# A nanobody against a charged strand and its flanking helices

How does a binder grip a surface where acidic and basic side chains alternate with hydrophobic ones? That was the problem posed by this site on a universal stress protein from Haladaptatus. Every structure here was modelled, and each effect on binding came from a computed assessment of the interface rather than an experiment.

The target: MQLLVPVDGSKPSMDAVQYATELVHCYDARLEVVHFRGEKSDIGKEVLTKAREILDKENVDADLRVEINPELDFRPGNRIGNLIIQLVEENEYDHVIMGHHGKGAVDNAIIGSATRRVSRAGTVPVTIIP

The starting nanobody: QVQLQESGGGLVQAGGSLRLSCAASGTLIKNYIAGWYRQAPGKERELVASILPDGRAFYADSVKGRFTISRDNAKNTVYLQMNSLKPEDTAVYYCAVVPPIIYLSDGDTEYWGQGTQVTVSS

Predicted structure:
């Protein structure tokens, strides 16, 4: 079982990492944590360092990576959701675990555009963490 | 040792053209995202143009239609053709390369040139 957790440093995305560790403890699962950036990797590595702290506390191994896509700096819209869907289609993930919104959300009751896009794609099971 | 060397900068009158080159050594850059950045005095470094390994290119709105990024993988070199130059294009221009995927466990994975000055006189 391969689990994918997209993160952006927000509390819901870090709660998604925490939830994923519970699944790794219950199953023979491989966990991958991904952060998408438009240009520089150093900020992305800071986001992943937060995720690594959670994983280390829970004694869970995971691949933590930044994916660089310059399009994110040049085009408005729901690009992160599309990138997640592409990643799932190009790889064999069994489950996506993501926060209900990311950074920049004003109201916690509103599902983020990336989460909405991935949920509606219907290509992979998705768990949404409030 | 990966090294990037920019060339082609200089002084040019407004409306003129320059072609910047970024020659890489120590690795093949064909699988890297390559970019040109610029930094004017007192300002933050900003992304000007990027080119993906598959050839897709992206441009900042301020240079769109005037600048063209390209690469020649056989020469391990990235180019920036700058046309219709304006005084506000005056900056130090930096070439940079970064892999599309960077694992947290990796050491330094992005590489930068030393910069080349472009000065556009009115």
């Amino acid at each position: 079982m391969q689990l994918l957790v997209p993160v952006d440093g927000s509390k819901p995305s870090m709660d998604a990492v925490q939830y994923a560790t519970e699944l790794v403890h219950c199953y023979d699962a491989r966990l991958e944590v991904v952060h998408f950036r438009g240009e520089k990797s150093d900020i992305g590595k800071e986001v992943l360092t937060k995720a690594r702290e959670i994983l280390d506390k829970e004694n869970v191994d995971a691949d933590l990576r930044v994916e660089i896509n310059p399009e994110l700096d040049f085009r408005p819209g729901n690009r992160i959701g599309n990138l997640i869907i592409q990643l799932v289609e190009e790889n064999e993930y069994d489950h996506v675990i993501m926060g209900h919104h990311g950074k920049g959300a004003v109201d916690n009751a509103i599902i983020g555009s990336a989460t909405r896009r991935v949920s509606r794609a219907g290509t992979v099971p998705v768990t949404i963490i409030p | 040792q990966v090294q990037l060397q920019e060339s082609g900068g200089g002084l040019v009158q407004a409306g003129g053209s320059l072609r910047l080159s970024c020659a890489a050594s120590g690795t093949l850059i064909k699988n890297y995202i390559a970019g040109w950045y610029r930094q004017a005095p007192g300002k933050e470094r900003e992304l000007v143009a990027s080119i993906l390994p598959d050839g897709r290119a992206f441009y900042a709105d301020s240079v769109k239609g005037r600048f063209t990024i390209s690469r020649d993988n056989a020469k391990n070199t990235v180019y920036l053709q700058m046309n219709s130059l304006k005084p506000e294009d005056t900056a130090v221009y930096y070439c940079a390369v970064v892999p599309p995927i960077i694992y947290l466990s990796d050491g330094d994975t992005e590489y930068w040139g030393q910069g080349t000055q472009v000065t556009v006189s009115s």

Numbering is sequential along each chain, without an antibody scheme. The nanobody's CDR3 formed backbone hydrogen bonds with the target strand at Leu64, Val66 and Ile68 and reached the helix bearing Lys45, Leu48 and Arg52. CDR2 lay over the target's Pro70, Glu71 and Phe74. Each round mutated the best design so far and was judged against it.

## CDR2 and the strand-pairing loop

Round 1 put glycine in place of the nanobody's Ala57, a CDR2 residue with no steady target contact. The design ranked better, and the mutation was kept. Glycine made no steady contact either, so the contacts did not explain the gain.

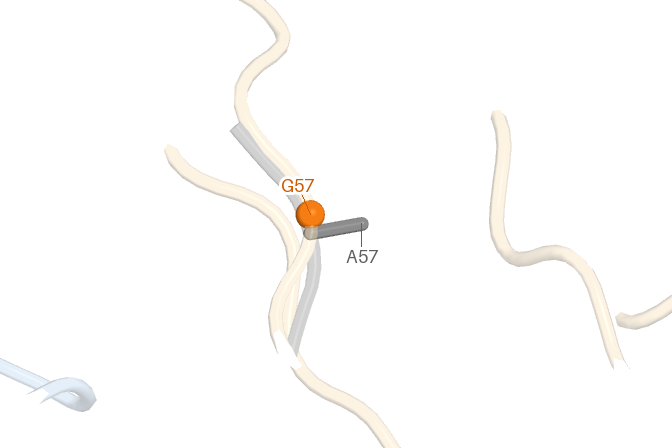
Glycine (orange) in place of Ala57 (gray), with no target residue, which would be blue, near enough to draw. Each close-up shows one of several predicted models, with close polar atoms joined by dashes; the text goes by what most predictions agree on, which may be fewer bonds.

Round 2 combined histidine in place of Tyr59, which grazed the target's Phe74; leucine in place of Ile101, which rested on Arg65; and tyrosine in place of Leu104, which nestled among Lys45, Leu48, Arg52 and Leu64. Predicted binding was far weaker. The pose shifted, Leu101 moved to Glu67, Tyr104 traded Lys45 for Thr49, and hydrogen bonds to Lys45 and Ser41 vanished. The ring may have been too bulky, though no mutation was isolated.

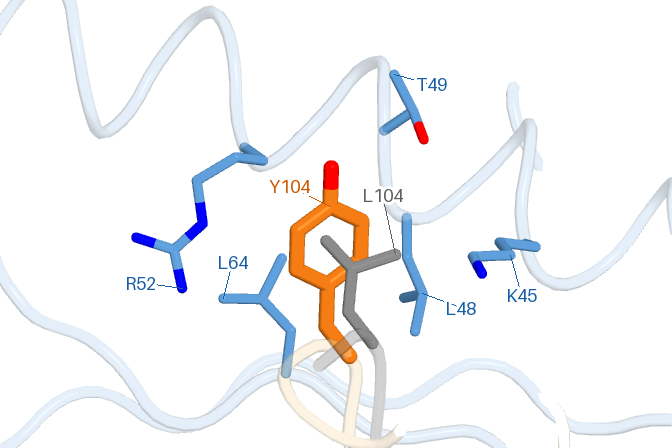
Tyrosine in place of Leu104, beside the target's Lys45, Leu48, Thr49, Arg52 and Leu64.

Round 3 tried arginine in place of Tyr103, which lay against the target's Arg65. This was predicted to stabilize the complex and was carried forward. Arginine still packed on Arg65 and added a salt bridge to Asp63, which probably outweighed the loss of Leu104's backbone bond to the target's Leu64.

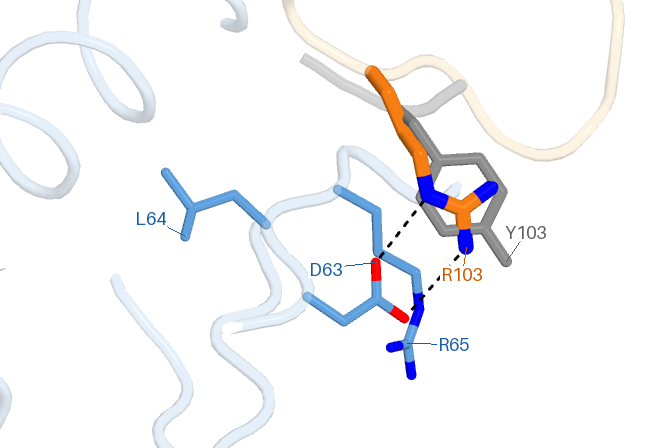
Arginine in place of Tyr103, with the target's Asp63, Leu64 and Arg65.

In round 4 came phenylalanine in place of Ile102, which touched the target's Lys40 and Ile68, and tyrosine in place of Glu110, which touched Lys40. The pair scored below the best design so far. Tyr110 stayed on Lys40, while Phe102 kept the backbone bond to Val66 but left Ile68 for Lys45, Leu48 and Val66. Losing Ile68, or an acid near Lys40, may have been the cost.

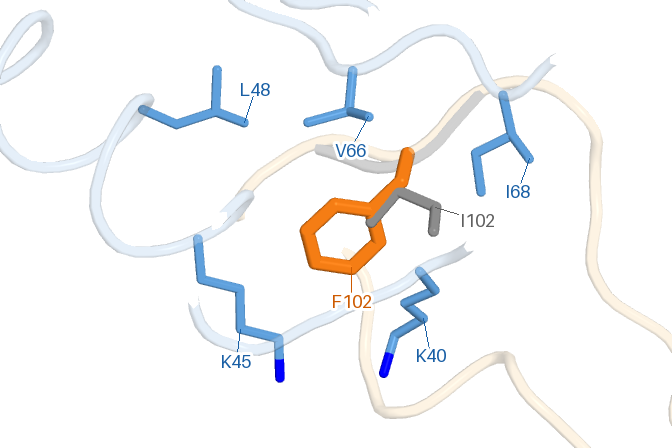
Phenylalanine in place of Ile102, among the target's Lys40, Lys45, Leu48, Val66 and Ile68.

Round 5 introduced glutamine in place of Phe58, which covered the target's Glu71 and Phe74, and glutamate in place of Ile102, the neighbour of Ile68. The design ranked far worse, and no reliable pose emerged. Stripping two hydrophobic contacts at once was a plausible cause.

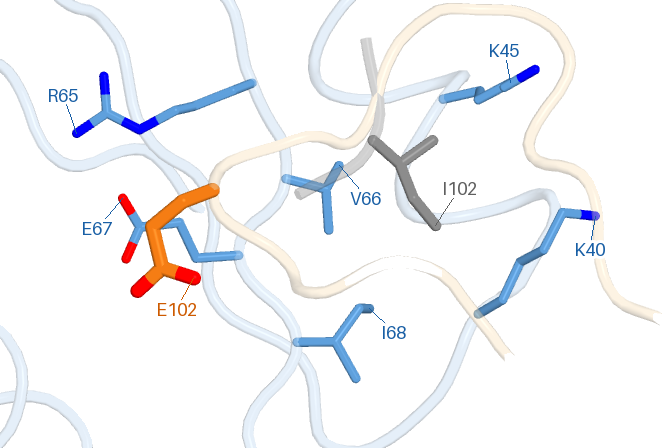
Glutamate in place of Ile102, overlaid on the earlier pose near the target's Lys40, Lys45, Val66 and Ile68.

Round 6 placed aspartate in place of Arg103, the salt-bridge partner of the target's Asp63. The mutation was predicted to be very harmful, and the model could not place the nanobody with confidence. Aspartate would probably repel Asp63 and be too short to lie along Arg65 as tyrosine and arginine had.

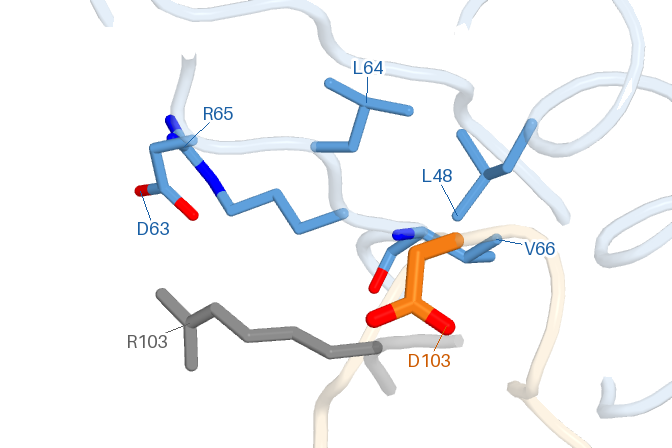
Aspartate in place of Arg103, overlaid on the earlier pose beside the target's Asp63 and Arg65.

## CDR1, the base of CDR3 and their surroundings

Round 7 paired lysine in place of CDR1's Gly35, which had no steady contact, with isoleucine in place of Val98, which touched the target's Lys40. Predicted binding was stronger, and both were kept. Lys35 formed a salt bridge with the target's Glu39, and Ile98 settled on Ile68. Either the charge pairing or the hydrophobic packing could have helped.

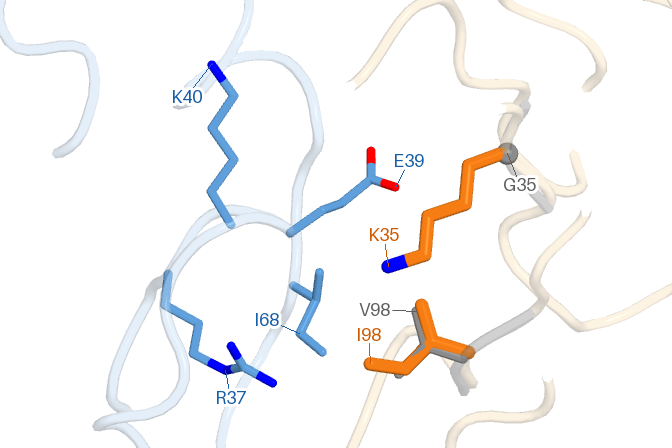
Isoleucine in place of Val98 and lysine in place of Gly35, near the target's Glu39, Lys40 and Ile68.

Round 8 used glycine in place of Lys35 and tyrosine in place of Arg103, the partners of the target's Glu39 and Asp63, plus asparagine in place of Asp108, which had no steady contact. This variant ranked worse. Both salt bridges disappeared, probably costing more than Leu104 recovered by bonding again to the target's Leu64 backbone.

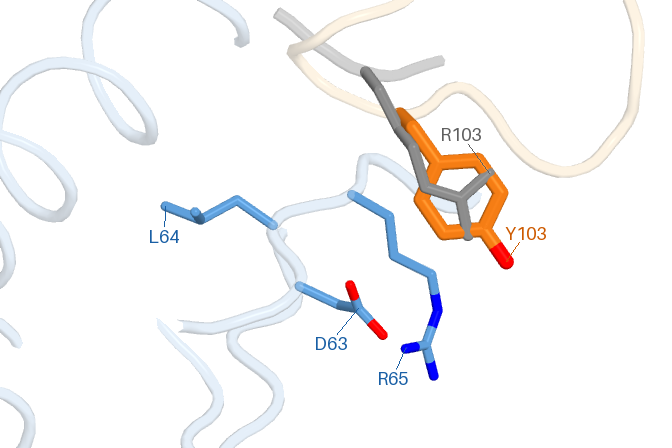
Tyrosine in place of Arg103, beside the target's Asp63, Leu64 and Arg65.

Round 9 brought asparagine in place of Phe58, leucine in place of Ile101, and leucine in place of Asp106. The old residues had, respectively, covered the target's Pro70, Glu71 and Phe74, rested on Arg65, and bonded through the backbone to Lys45. The set was predicted to destabilize the complex severely, leaving no trustworthy pose. As in round 5, losing the Phe58 ring was a suspect, but Leu101 had also featured in round 2.

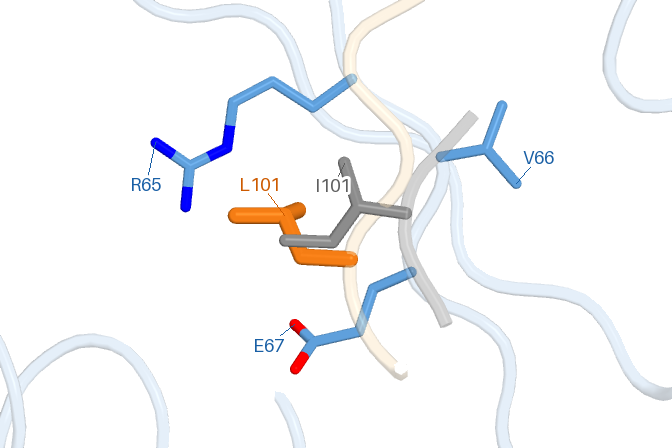
Leucine in place of Ile101, by the target's Arg65, Val66 and Glu67.

Round 10 tested arginine in place of Lys30, a CDR1 residue without lasting target contact. Predicted binding was essentially unchanged, so lysine stayed. Arginine preserved the charge and likewise found no partner.

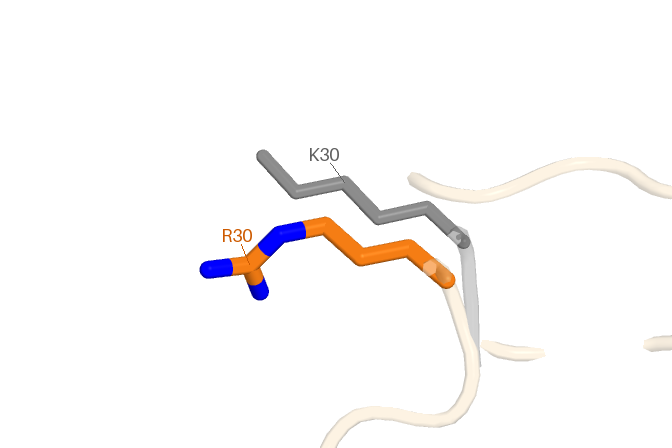
Arginine in place of Lys30, with no target residue close enough to show.

## Along the strand and around Phe74

Round 11 put glutamine in place of Ile102, which packed on the target's Ile68 and paired with the Val66 backbone. It scored below the best design so far. The backbone bond survived, but glutamine turned from Ile68 to Lys40. With rounds 4 and 5, this suggested that the position suited a compact hydrophobic side chain.

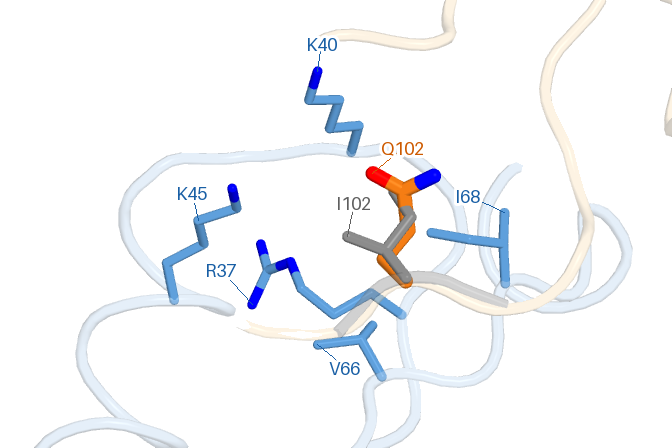
Glutamine in place of Ile102, near the target's Lys40, Val66 and Ile68.

Round 12 examined histidine in place of Tyr59 alone, at the fringe of the target's Phe74. It was predicted to be harmless but no help, and was not kept. Histidine also just brushed Phe74, which pointed to the CDR3 mutations as the likelier problem in round 2.

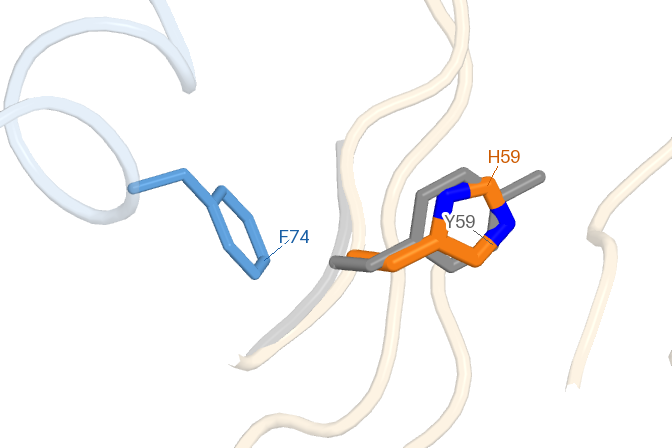
Histidine in place of Tyr59, near the target's Phe74.

Round 13 combined alanine in place of Leu52, which sat on the target's Pro70, with glutamate in place of Leu104, which sat on Lys45, Leu48 and Arg52. The design ranked about level and was set aside. Alanine scarcely reached Pro70, and the nanobody's Ser50 gained a hydrogen bond to Asp73. Glu104 formed a salt bridge with Arg52, perhaps offsetting its lost packing.

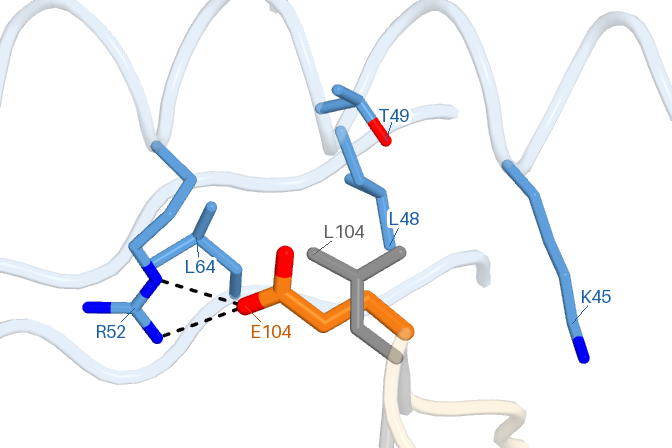
Glutamate in place of Leu104, with the target's Lys45, Leu48 and Arg52.

Round 14 tried arginine in place of Ile101, which leaned on the target's Arg65. Predicted binding was weaker. Arginine made a salt bridge to Glu67 but also brought positive charge close to Arg65, already flanked by the nanobody's Arg103. Repulsion may have prevailed.

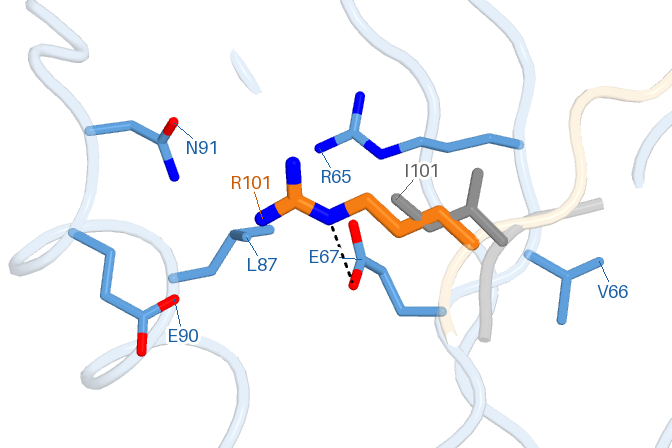
Arginine in place of Ile101, near the target's Arg65 and Glu67.

Round 15 joined arginine in place of Pro99, which grazed the target's Ile68, to glutamate in place of Leu104, on the Lys45–Arg52 stretch of helix. The score hardly moved, and neither was adopted. Arg99 remained peripheral, while Glu104 again exchanged packing for a salt bridge to Arg52, apparently an even trade.

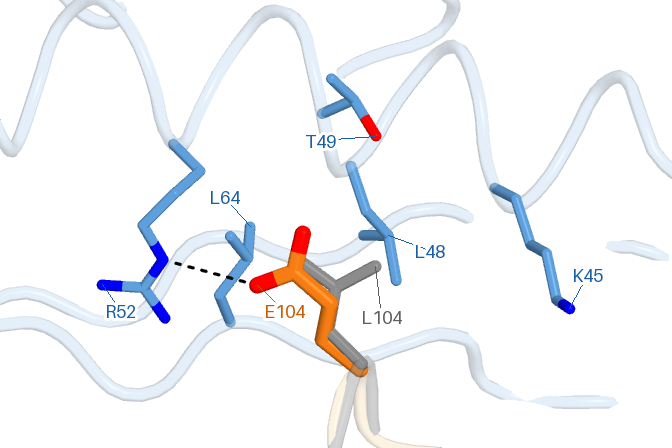
Glutamate in place of Leu104, alongside the target's Lys45, Leu48, Thr49 and Arg52.

## Around Ile68 and Pro70

Round 16 introduced phenylalanine in place of Ile33, which touched the target's Ile68 and Pro70, and tyrosine in place of Ile98, which touched Ile68. Together they ranked far worse. Phe33 added contact with Asn69, but Tyr98 left Ile68 for Lys40, and the nanobody's Phe58 lost Pro70. Two rings probably overcrowded this patch.

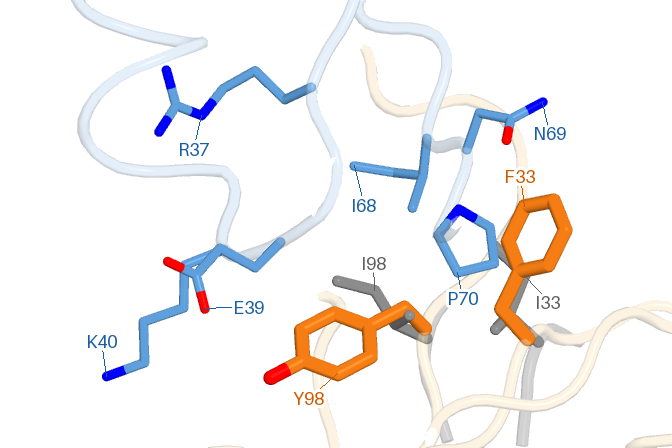
Phenylalanine in place of Ile33 and tyrosine in place of Ile98, near the target's Lys40, Ile68, Asn69 and Pro70.

Round 17 combined alanine in place of Leu52, on the target's Pro70; asparagine in place of Asp54, which had no steady contact; and arginine in place of Pro99, at the edge of Ile68. The trio was predicted to be helpful and was kept. None of the new residues made substantial contact, but Ser50 again bonded to the target's Asp73, as it had with Ala52 in round 13. The nanobody's Lys35 reached Gly38 and Asp73, although it had also done so in lower-ranked designs. A more positive charge may have suited the nearby acids, but no single mutation could be credited.

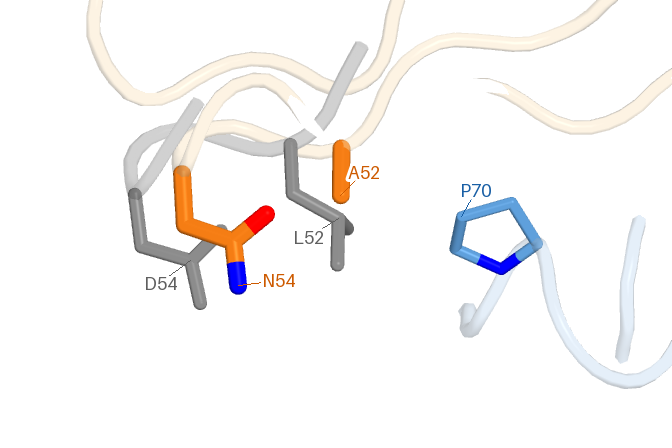
Alanine in place of Leu52 and asparagine in place of Asp54, with the target's Pro70.

## What the target asked of a binder

The round 17 design was the best overall and ranked far better than the start, with a confidently predicted interface. It carried Lys35, Ala52, Asn54, Gly57, Ile98, Arg99 and Arg103.

Its sequence: QVQLQESGGGLVQAGGSLRLSCAASGTLIKNYIAKWYRQAPGKERELVASIAPNGRGFYADSVKGRFTISRDNAKNTVYLQMNSLKPEDTAVYYCAVIRPIIRLSDGDTEYWGQGTQVTVSS

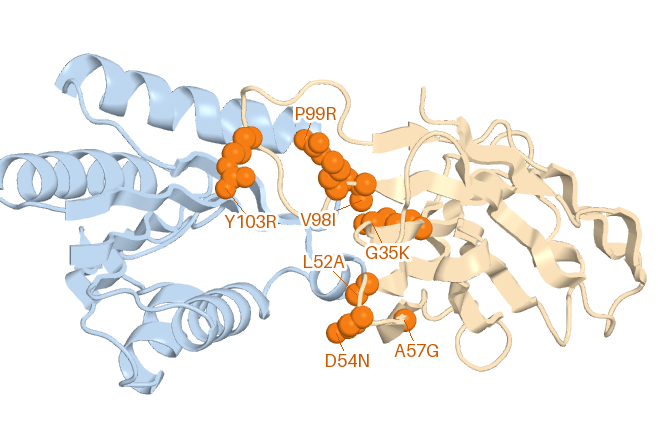
The final complex, with the target pale blue, the nanobody pale orange and the side chains that differ from the start as orange spheres.

The predictions favored a CDR3 paired through its backbone with the target's Val66 and Ile68, with compact aliphatic side chains at nanobody positions 33, 98 and 102 around Ile68. They favored keeping Ile101 against the target's Arg65 and Phe58 over Pro70, Glu71 and Phe74, though Phe58 was never mutated alone.

Positive charge was favored where it met an acid: Arg103 at the target's Asp63, and probably Lys35 near Glu39 or Asp73. Position 104 appeared to accept either leucine against the helix or glutamate paired with Arg52, while positions 30 and 59 tolerated conservative mutations.

The predictions argued against aspartate at 103, arginine at 101 and a polar side chain at 102. On evidence from combined mutations only, they also discouraged small polar residues at 58 and aromatic rings at 33, 98, 102 and 104.